Client: The target is cysteine dioxygenase: MFKEIKNYDYRHTTEFDFKVLCELLANEQHGLAVEQIKVLAQEIESKNLYFDKGNYTRNIIRDNKDCWLGLLCWDKGAITRIHGHPEQSFIYILEGSLSCKSFDKDALTELKFREINNREFRYNKGIKGKMDNYIHQISATQKSISLHYYSDNPMKGEIFDI

The starting minibinder is: MRELEEKLARDFAKVDPYVRRNAEFMARALIRSIYLFKADLSEEESYKLLKIVLKAYGFDLKDFSEETLREMLKALREVVKEEWARKAAQ

Predicted complex (target, then binder):
């Protein structure tokens, strides 16, 4: 049984710099985006991030029609539902690591298992207007913080739990 | 960085009337992003980044000729060069 995922607003004095980050990511400028994330990460204050025991949270930086940007805070043992995504999905690990299982859309069989380690990123691009792109389930075996960008609201992503 | 912002705004004010009307705002946006304009970027990489920053701050790139953007880039690259020279000198 999956617990409710808590969403929090993350307010930061560098809000305008996140506009540039979203535009870099929308234009697939991943190298520059990572450099900007490293600078912005120095100003991320952990006291403003919310963790939920045994679960993950979304600390939302931007939620516009064309850009969703947030910090996901993962407690040890946190696991997502099997879900799809909007057209663009970018995940960068600020701290810890995440395990990612990808699935076939039709059969829901596991296709791949990969770790996303500290200071690594994962990018996926699918079909605009679809919410079933790059179906996966993510889990944390240790306390982790990741930055997520999506081209649309990820909570609209299709759920595929078996 | 205030000195660099003011210099860039003055140079932008000389480019054309549209850029002049927005010179202070554009300069502020670009100086806030100056660390992305590393000294080893090619002119074309910097040009692409200039356009990305302008778009992020709400400008429609269709409102600029390439000549206008290249003049803005020339001014920006001079300021970037000055900033990196200052950092190297401590």
């Amino acid at each position: 049984m999956f617990k409710e995922i808590k969403n929090y607003d993350y307010r930061h004095t560098t809000e305008f710099d996140f506009k540039v980050l979203c535009e870099l990511l929308a234009n697939e400028q991943h190298g520059l985006a990572v450099e900007q994330i490293k600078v912005l990460a120095q100003e991320i204050e952990s006291k403003n991030l919310y963790f939920d025991k045994g679960n993950y949270t979304r600390n939302i930086i931007r939620d516009n029609k064309d850009c969703w940007l947030g910090l996901l805070c993962w407690d040890k043992g946190a696991i997502t539902r099997i879900h799809g995504h909007p057209e663009q999905s970018f995940i960068y690990i600020l701290e810890g690591s995440l395990s990612c299982k990808s699935f076939d859309k039709d059969a829901l069989t596991e296709l791949k298992f990969r770790e996303i380690n500290n200071r690594e990123f994962r990018y996926n691009k699918g079909i605009k207007g679809k919410m079933d792109n790059y179906i996966h389930q993510i889990s944390a075996t240790q306390k982790s913080i990741s930055l997520h960008y999506y081209s649309d609201n990820p909570m609209k992503g299709e759920i595929f739990d078996i | 960085m205030r000195e660099l912002e003011e210099k860039l705004a003055r140079d932008f004010a000389k480019v054309d009337p549209y850029v002049r009307r927005n010179a202070e705002f554009m300069a502020r946006a670009l100086i806030r992003s100056i660390y992305l304009f590393k000294a080893d970027l090619s002119e074309e990489e910097s040009y692409k980044l200039l356009k990305i920053v302008l778009k992020a701050y709400g400008f429609d790139l269709k409102d600029f000729s390439e000549e206008t953007l290249r003049e803005m880039l020339k001014a920006l690259r001079e300021v970037v060069k000055e900033e990196w020279a200052r950092k190297a000198a401590q």

Consultant: Every structure and every effect on binding discussed here comes from computation rather than measurement.

Client: What does the binder mutation A88→S do? A88 sits in helix 4, with no steady hold on the target.

Consultant: The candidate ranks level with the start, which remains the parent sequence, the best so far. Serine makes no lasting contact either, which probably explains the tie, although binder R32 now rests against target F16.

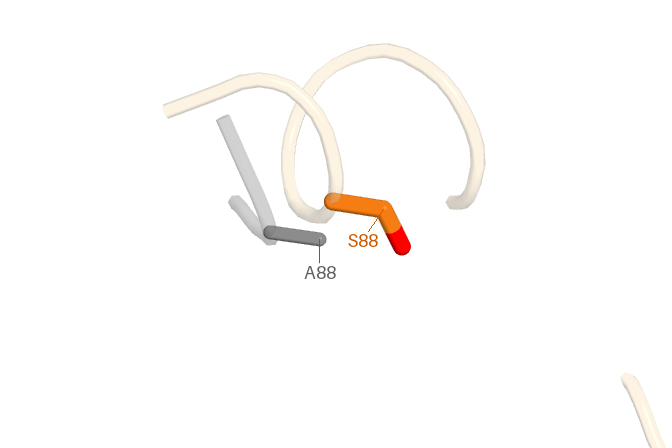
A88→S has no target residue near enough to draw; close-ups show the old side chain gray, the new one orange and target residues blue. Each close-up shows one of several predicted models, with close polar atoms joined by dashes; the discussion ignores those that don't recur across predictions.

Client: And I52→E? This helix 3 isoleucine lies against target E23 and L24.

Consultant: It is predicted to destabilize the complex severely. No reliable binding arrangement emerges, so the new contacts are unknown. Glutamate plausibly sacrifices nonpolar packing while bringing a negative charge up to target E23.

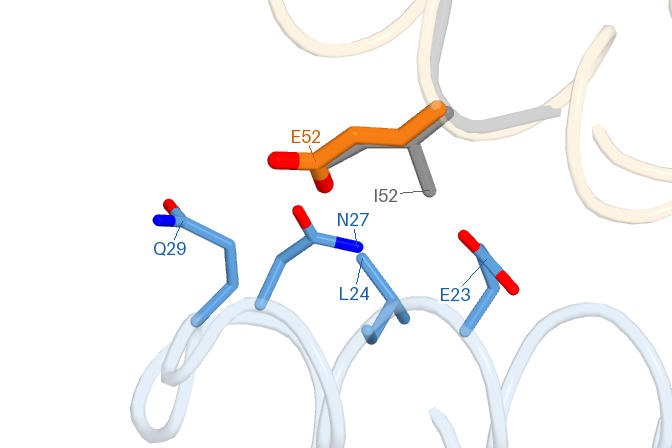
I52→E is overlaid on the parent's pose, beside target E23, L24, N27 and Q29.

Client: What about K48→S/I52→N? Along with that isoleucine, it replaces a helix 3 lysine that grazes target Q29.

Consultant: The pair scores far below the parent sequence and cannot be placed with confidence. The mutations aren't separated, but asparagine is neutral, which suggests that position 52 may dislike polarity even without a charge.

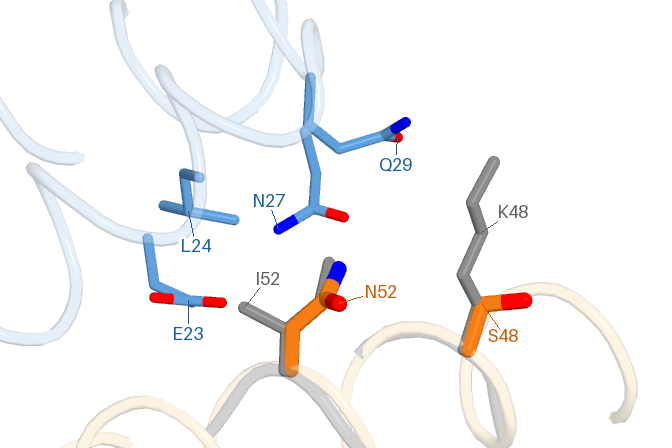
K48→S/I52→N is laid onto the parent's pose, with target E23, L24, N27 and Q29.

Client: How does R32→Y/I52→V fare? Binder R32, in helix 2, forms a salt bridge with target D17.

Consultant: It ranks lower, and its position on the target is uncertain. Tyrosine cannot supply arginine's positive charge, and valine, though nonpolar, has less reach than isoleucine. Either could account for the drop.

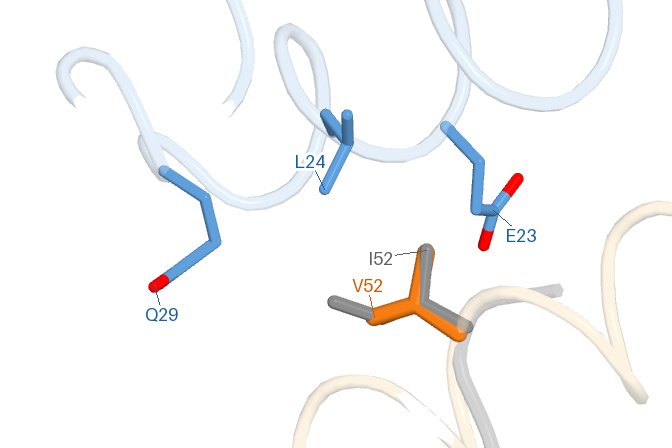
I52→V is shown with target E23, L24 and Q29.

Client: Binder L49, in helix 3, lightly touches target L24 and L32. What happens with L49→W?

Consultant: That is predicted to destabilize the complex. There is no dependable pose to inspect, but tryptophan's rigid double ring may be too large for the space beside those leucines.

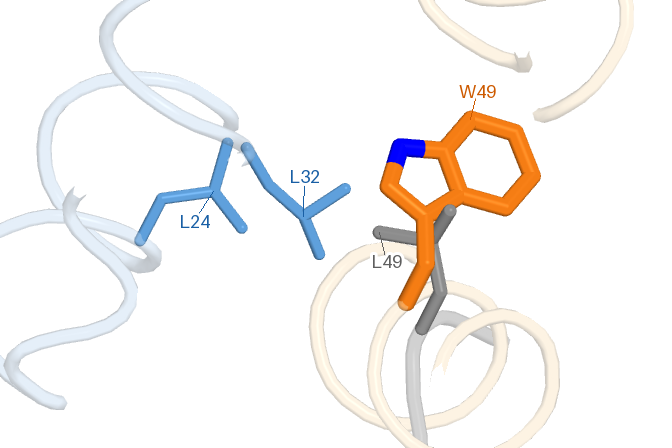
L49→W appears beside target L24 and L32.

Client: And A56→Q? This helix 3 alanine nestles against target K19, V20 and E23.

Consultant: The candidate ranks far lower, with no convincing placement. Alanine's lone methyl group lets helices approach closely, and a longer side chain probably holds them apart.

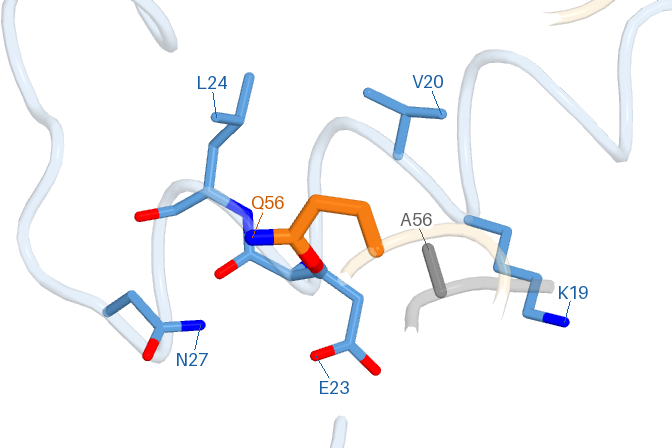
A56→Q is drawn with target K19, V20, E23, L24 and N27.

Client: Then what of K48→Q/A56→G, changing that alanine and the lysine near target Q29?

Consultant: It scores about the same, so the parent sequence stays. Binder Q48 has no steady partner, and G56 only skims target K19, V20 and E23. Shrinking position 56 seems tolerable, although the two mutations could offset each other.

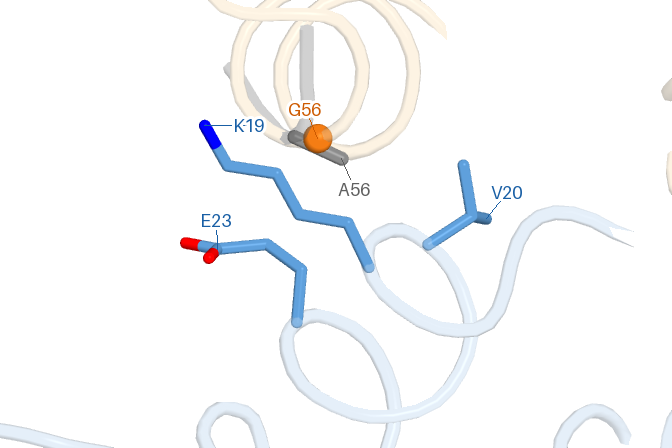
A56→G is shown with target K19, V20 and E23.

Client: How about K48→L/E83→Y? Binder K48 brushes target Q29, while E83, in helix 4, has no regular contact.

Consultant: This candidate scores above the parent sequence and takes its place. Binder L48 still only brushes target Q29, and Y83 finds no steady partner. The contacts don't explain the gain, and neither mutation can be credited alone.

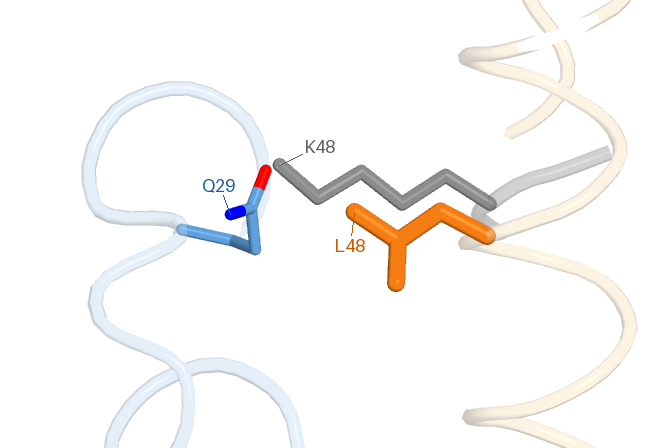
K48→L appears next to target Q29.

Client: What does K38→L/K55→F do? Binder K38, in a loop, just reaches target E35, and K55, in helix 3, lies along target E23 in a salt bridge.

Consultant: It is predicted to destabilize the complex greatly. Binder L38 meets target E35 and V39, and F55 leans on target E23, but the binder shifts. Among other changes, it gains hydrogen bonds to target D17 and K19, while its L49, I52 and A56 lose their packing against target L32, N27 and V20, respectively. Removing positive charges opposite two glutamates is a likely cost.

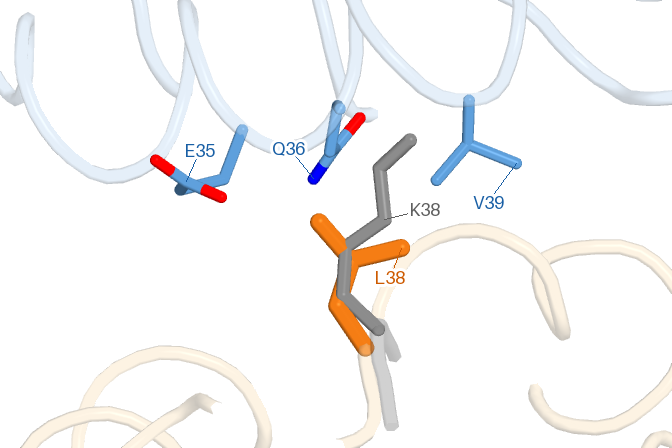
K38→L is shown with target E35, Q36 and V39, with the old binder laid onto the new pose.

Client: And R32→V/K38→A, replacing the arginine paired with target D17 and the lysine near target E35?

Consultant: That scores far below the parent sequence. Neither new side chain keeps a contact, the pose moves, and binder I52 comes away from target N27. Again, the loss of charges that complement this acidic surface may be responsible.

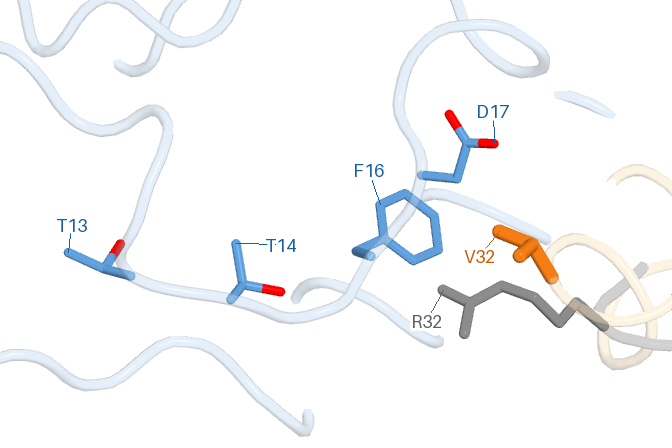
R32→V is drawn with target T13, T14, F16 and D17.

Client: What about A56→W, at the alanine facing target K19, V20 and E23?

Consultant: It ranks far lower and yields no trustworthy pose. As with glutamine, the likely trouble is too much bulk where the helices come close.

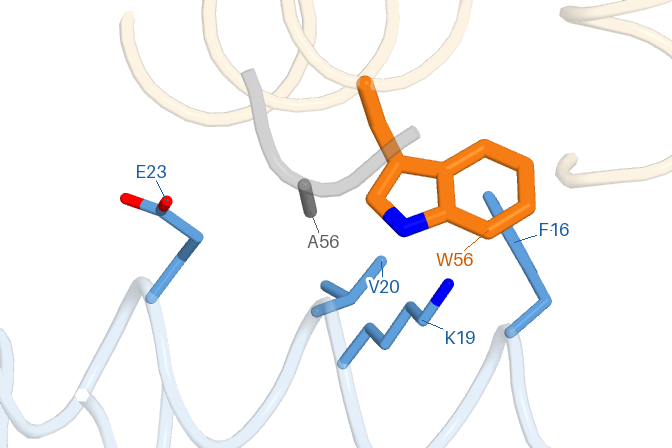
A56→W appears with target F16, K19, V20 and E23.

Client: In the current parent sequence, Y35 of helix 2 rests on target Q36 and V39. How does Y35→H compare?

Consultant: It is predicted to stabilize the complex substantially, and it is carried forward. Histidine hydrogen-bonds to target Q36 while staying against V39, and binder K38 now settles onto target E35. The smaller polar ring may fit this spot more comfortably. Tyrosine also makes a hydrogen bond to target Q36 in the starting model, so the bond alone may not be the whole explanation.

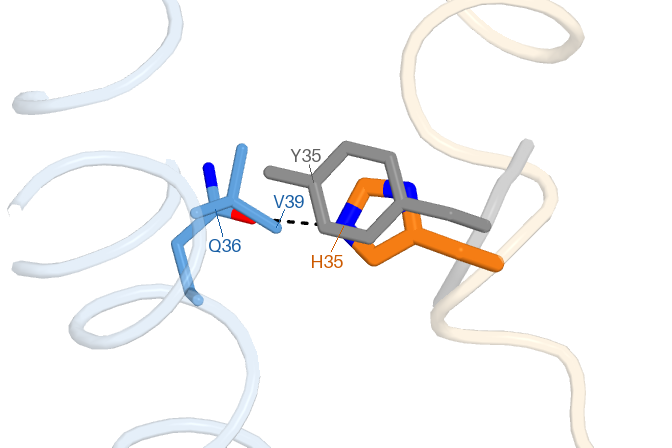
Y35→H is shown beside target Q36 and V39.

Client: What happens with R32→N/K55→N? Those binder residues pack against target D17 and E23, respectively, and form salt bridges with them.

Consultant: The candidate scores below the new parent sequence. Each asparagine keeps the same partner through a hydrogen bond. A short neutral amide apparently cannot fully replace a long charged side chain, at one or both sites.

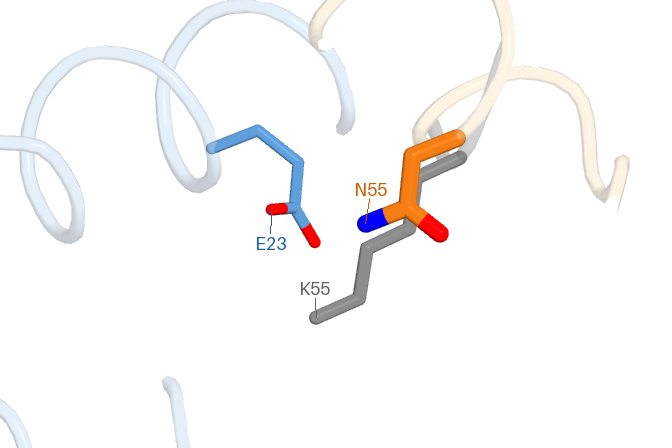
K55→N is drawn with target E23.

Client: And L36→V/K55→F? Binder L36, in helix 2, sits against target L32 and Q36, while K55 pairs with target E23.

Consultant: A large destabilization is predicted, with no reliable pose. Valine may be too short to fill leucine's place, and phenylalanine cannot form the salt bridge. Both candidates containing K55→F rank far lower, but neither isolates it.

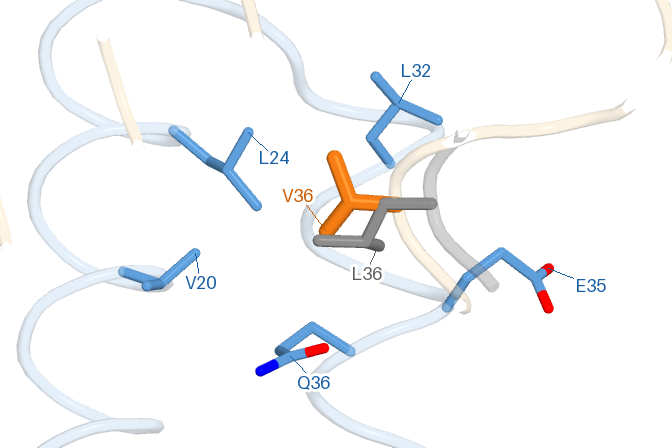
L36→V appears with target V20, L24, L32, E35 and Q36.

Client: How does L41→M/Y57→A do? Binder L41 is a loop residue without a steady contact, and Y57, in helix 3, presses on target F16 and V20.

Consultant: It ranks higher and becomes the parent sequence. Binder M41 reaches target L32. Binder A57 only grazes target F16, but A29 and R32 of helix 2 now pack against that ring. Methionine may add a useful nonpolar contact, and removing tyrosine may let helix 2 settle closer, though their shares can't be separated.

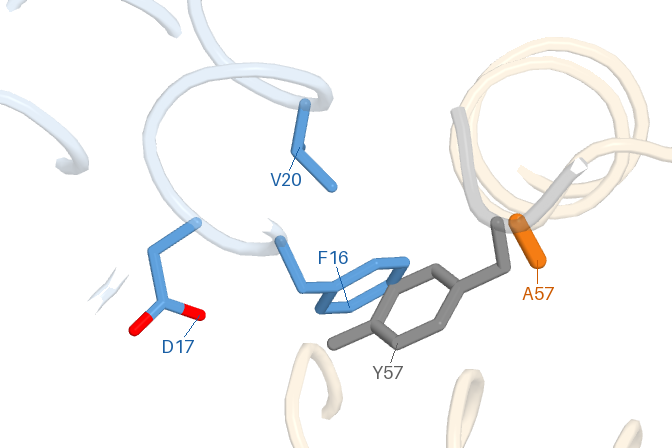
Y57→A is shown with target F16, D17 and V20.

Client: What about L36→D? In this parent sequence, the leucine leans on target Q36.

Consultant: It scores far below the parent sequence. Aspartate makes only glancing contact with target L32 and Q36, and binder H35 loses its hydrogen bond to Q36. Leucine's nonpolar bulk probably both fills this space and helps keep the neighbouring histidine aligned.

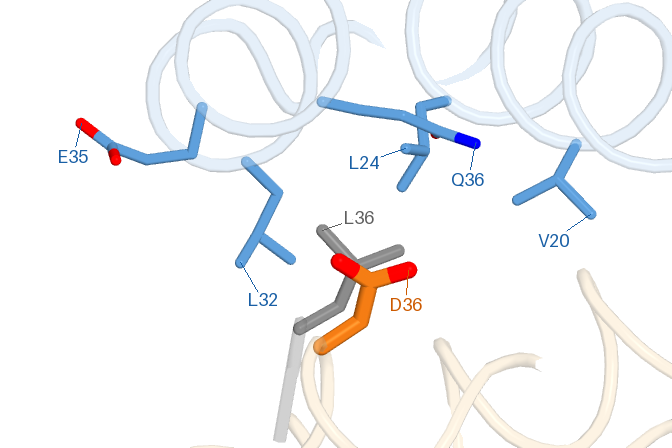
L36→D is drawn among target V20, L24, L32, E35 and Q36.

Client: And L36→A/I52→K? That changes the same leucine, plus the isoleucine lying against target E23, L24 and N27.

Consultant: The pair is predicted to destabilize the complex sharply, and the binder's placement is unresolved. Lysine could in principle pair with target E23, but giving up two substantial nonpolar side chains probably outweighs any such attraction.

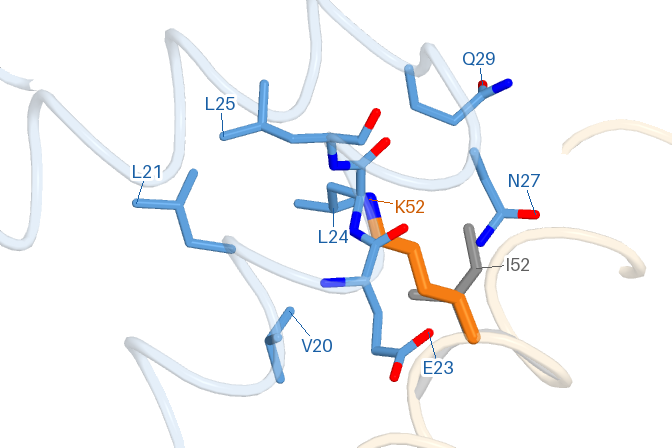
I52→K is overlaid on the parent's pose, with target V20, L21, E23, L24, L25, N27 and Q29.

Client: What does S33→Y/A56→V do? Binder S33, in helix 2, skims target F16 and V20, and A56 fits against target K19 and V20.

Consultant: It ranks far lower. Binder Y33 packs against target F16, D17 and V20 and hydrogen-bonds to D17, while V56 meets target F16, K19, V20 and E23. Elsewhere, binder L36 trades target Q36 for L32, binder A57 takes over from A29 against target F16, and binder H35 loses its hydrogen bond. The added bulk seems to make local contacts at the expense of the wider fit, though either mutation could be the cause.

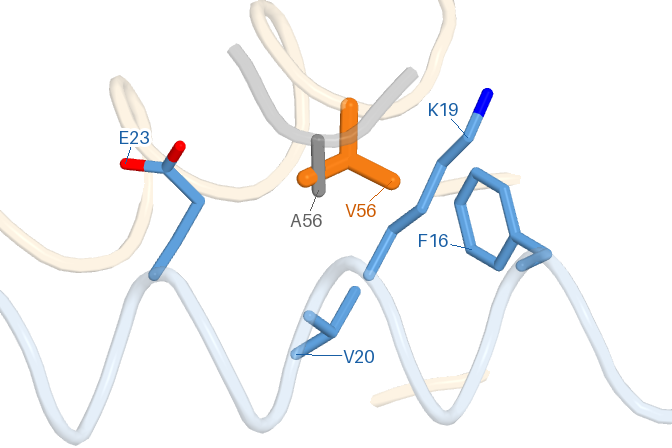
A56→V appears with target F16, K19, V20 and E23.

Client: Which sequence ranks highest overall?

Consultant: The one carrying Y35→H/L41→M/K48→L/Y57→A/E83→Y. It scores far above the start, and its interface is predicted with confidence.

Its sequence is: MRELEEKLARDFAKVDPYVRRNAEFMARALIRSIHLFKADMSEEESYLLLKIVLKAAGFDLKDFSEETLREMLKALREVVKEYWARKAAQ

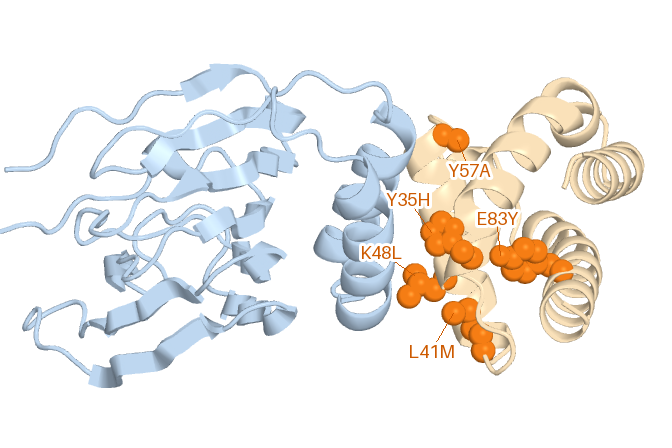
The whole final complex shows the target in pale blue and the binder in pale orange, with side chains that differ from the start as orange spheres.

Client: So what does this target want from a binder?

Consultant: The predictions favor close nonpolar packing from helices 2 and 3, supported by positive charges opposite the target's acidic residues. Binder I52 covers target E23, L24 and N27, and binder L36 lies against target Q36; both sites appear to need an aliphatic side chain of that size. Binder R32 and K55 form salt bridges with target D17 and E23, while K38 rests on target E35, although the evidence for those charges comes only from paired mutations.

At binder position 35, histidine is strongly favored over tyrosine and hydrogen-bonds to target Q36. Position 56 does best kept small, against target K19 and V20. Binder M41 and A57 are favored as a pair, in a model where M41 joins L49 against target L32 and binder A29 meets target F16. Binder L48 and Y83 are also favored together, for unclear reasons, though L48 does pack against target Q29 in the final model.

The predictions argue against polar or charged replacements at binder position 52, short or acidic ones at 36, tryptophan at 49, and removing the positive charges that face the target. They also disfavor extra bulk at 56, alone or alongside a large residue at 33, even when it creates new contacts.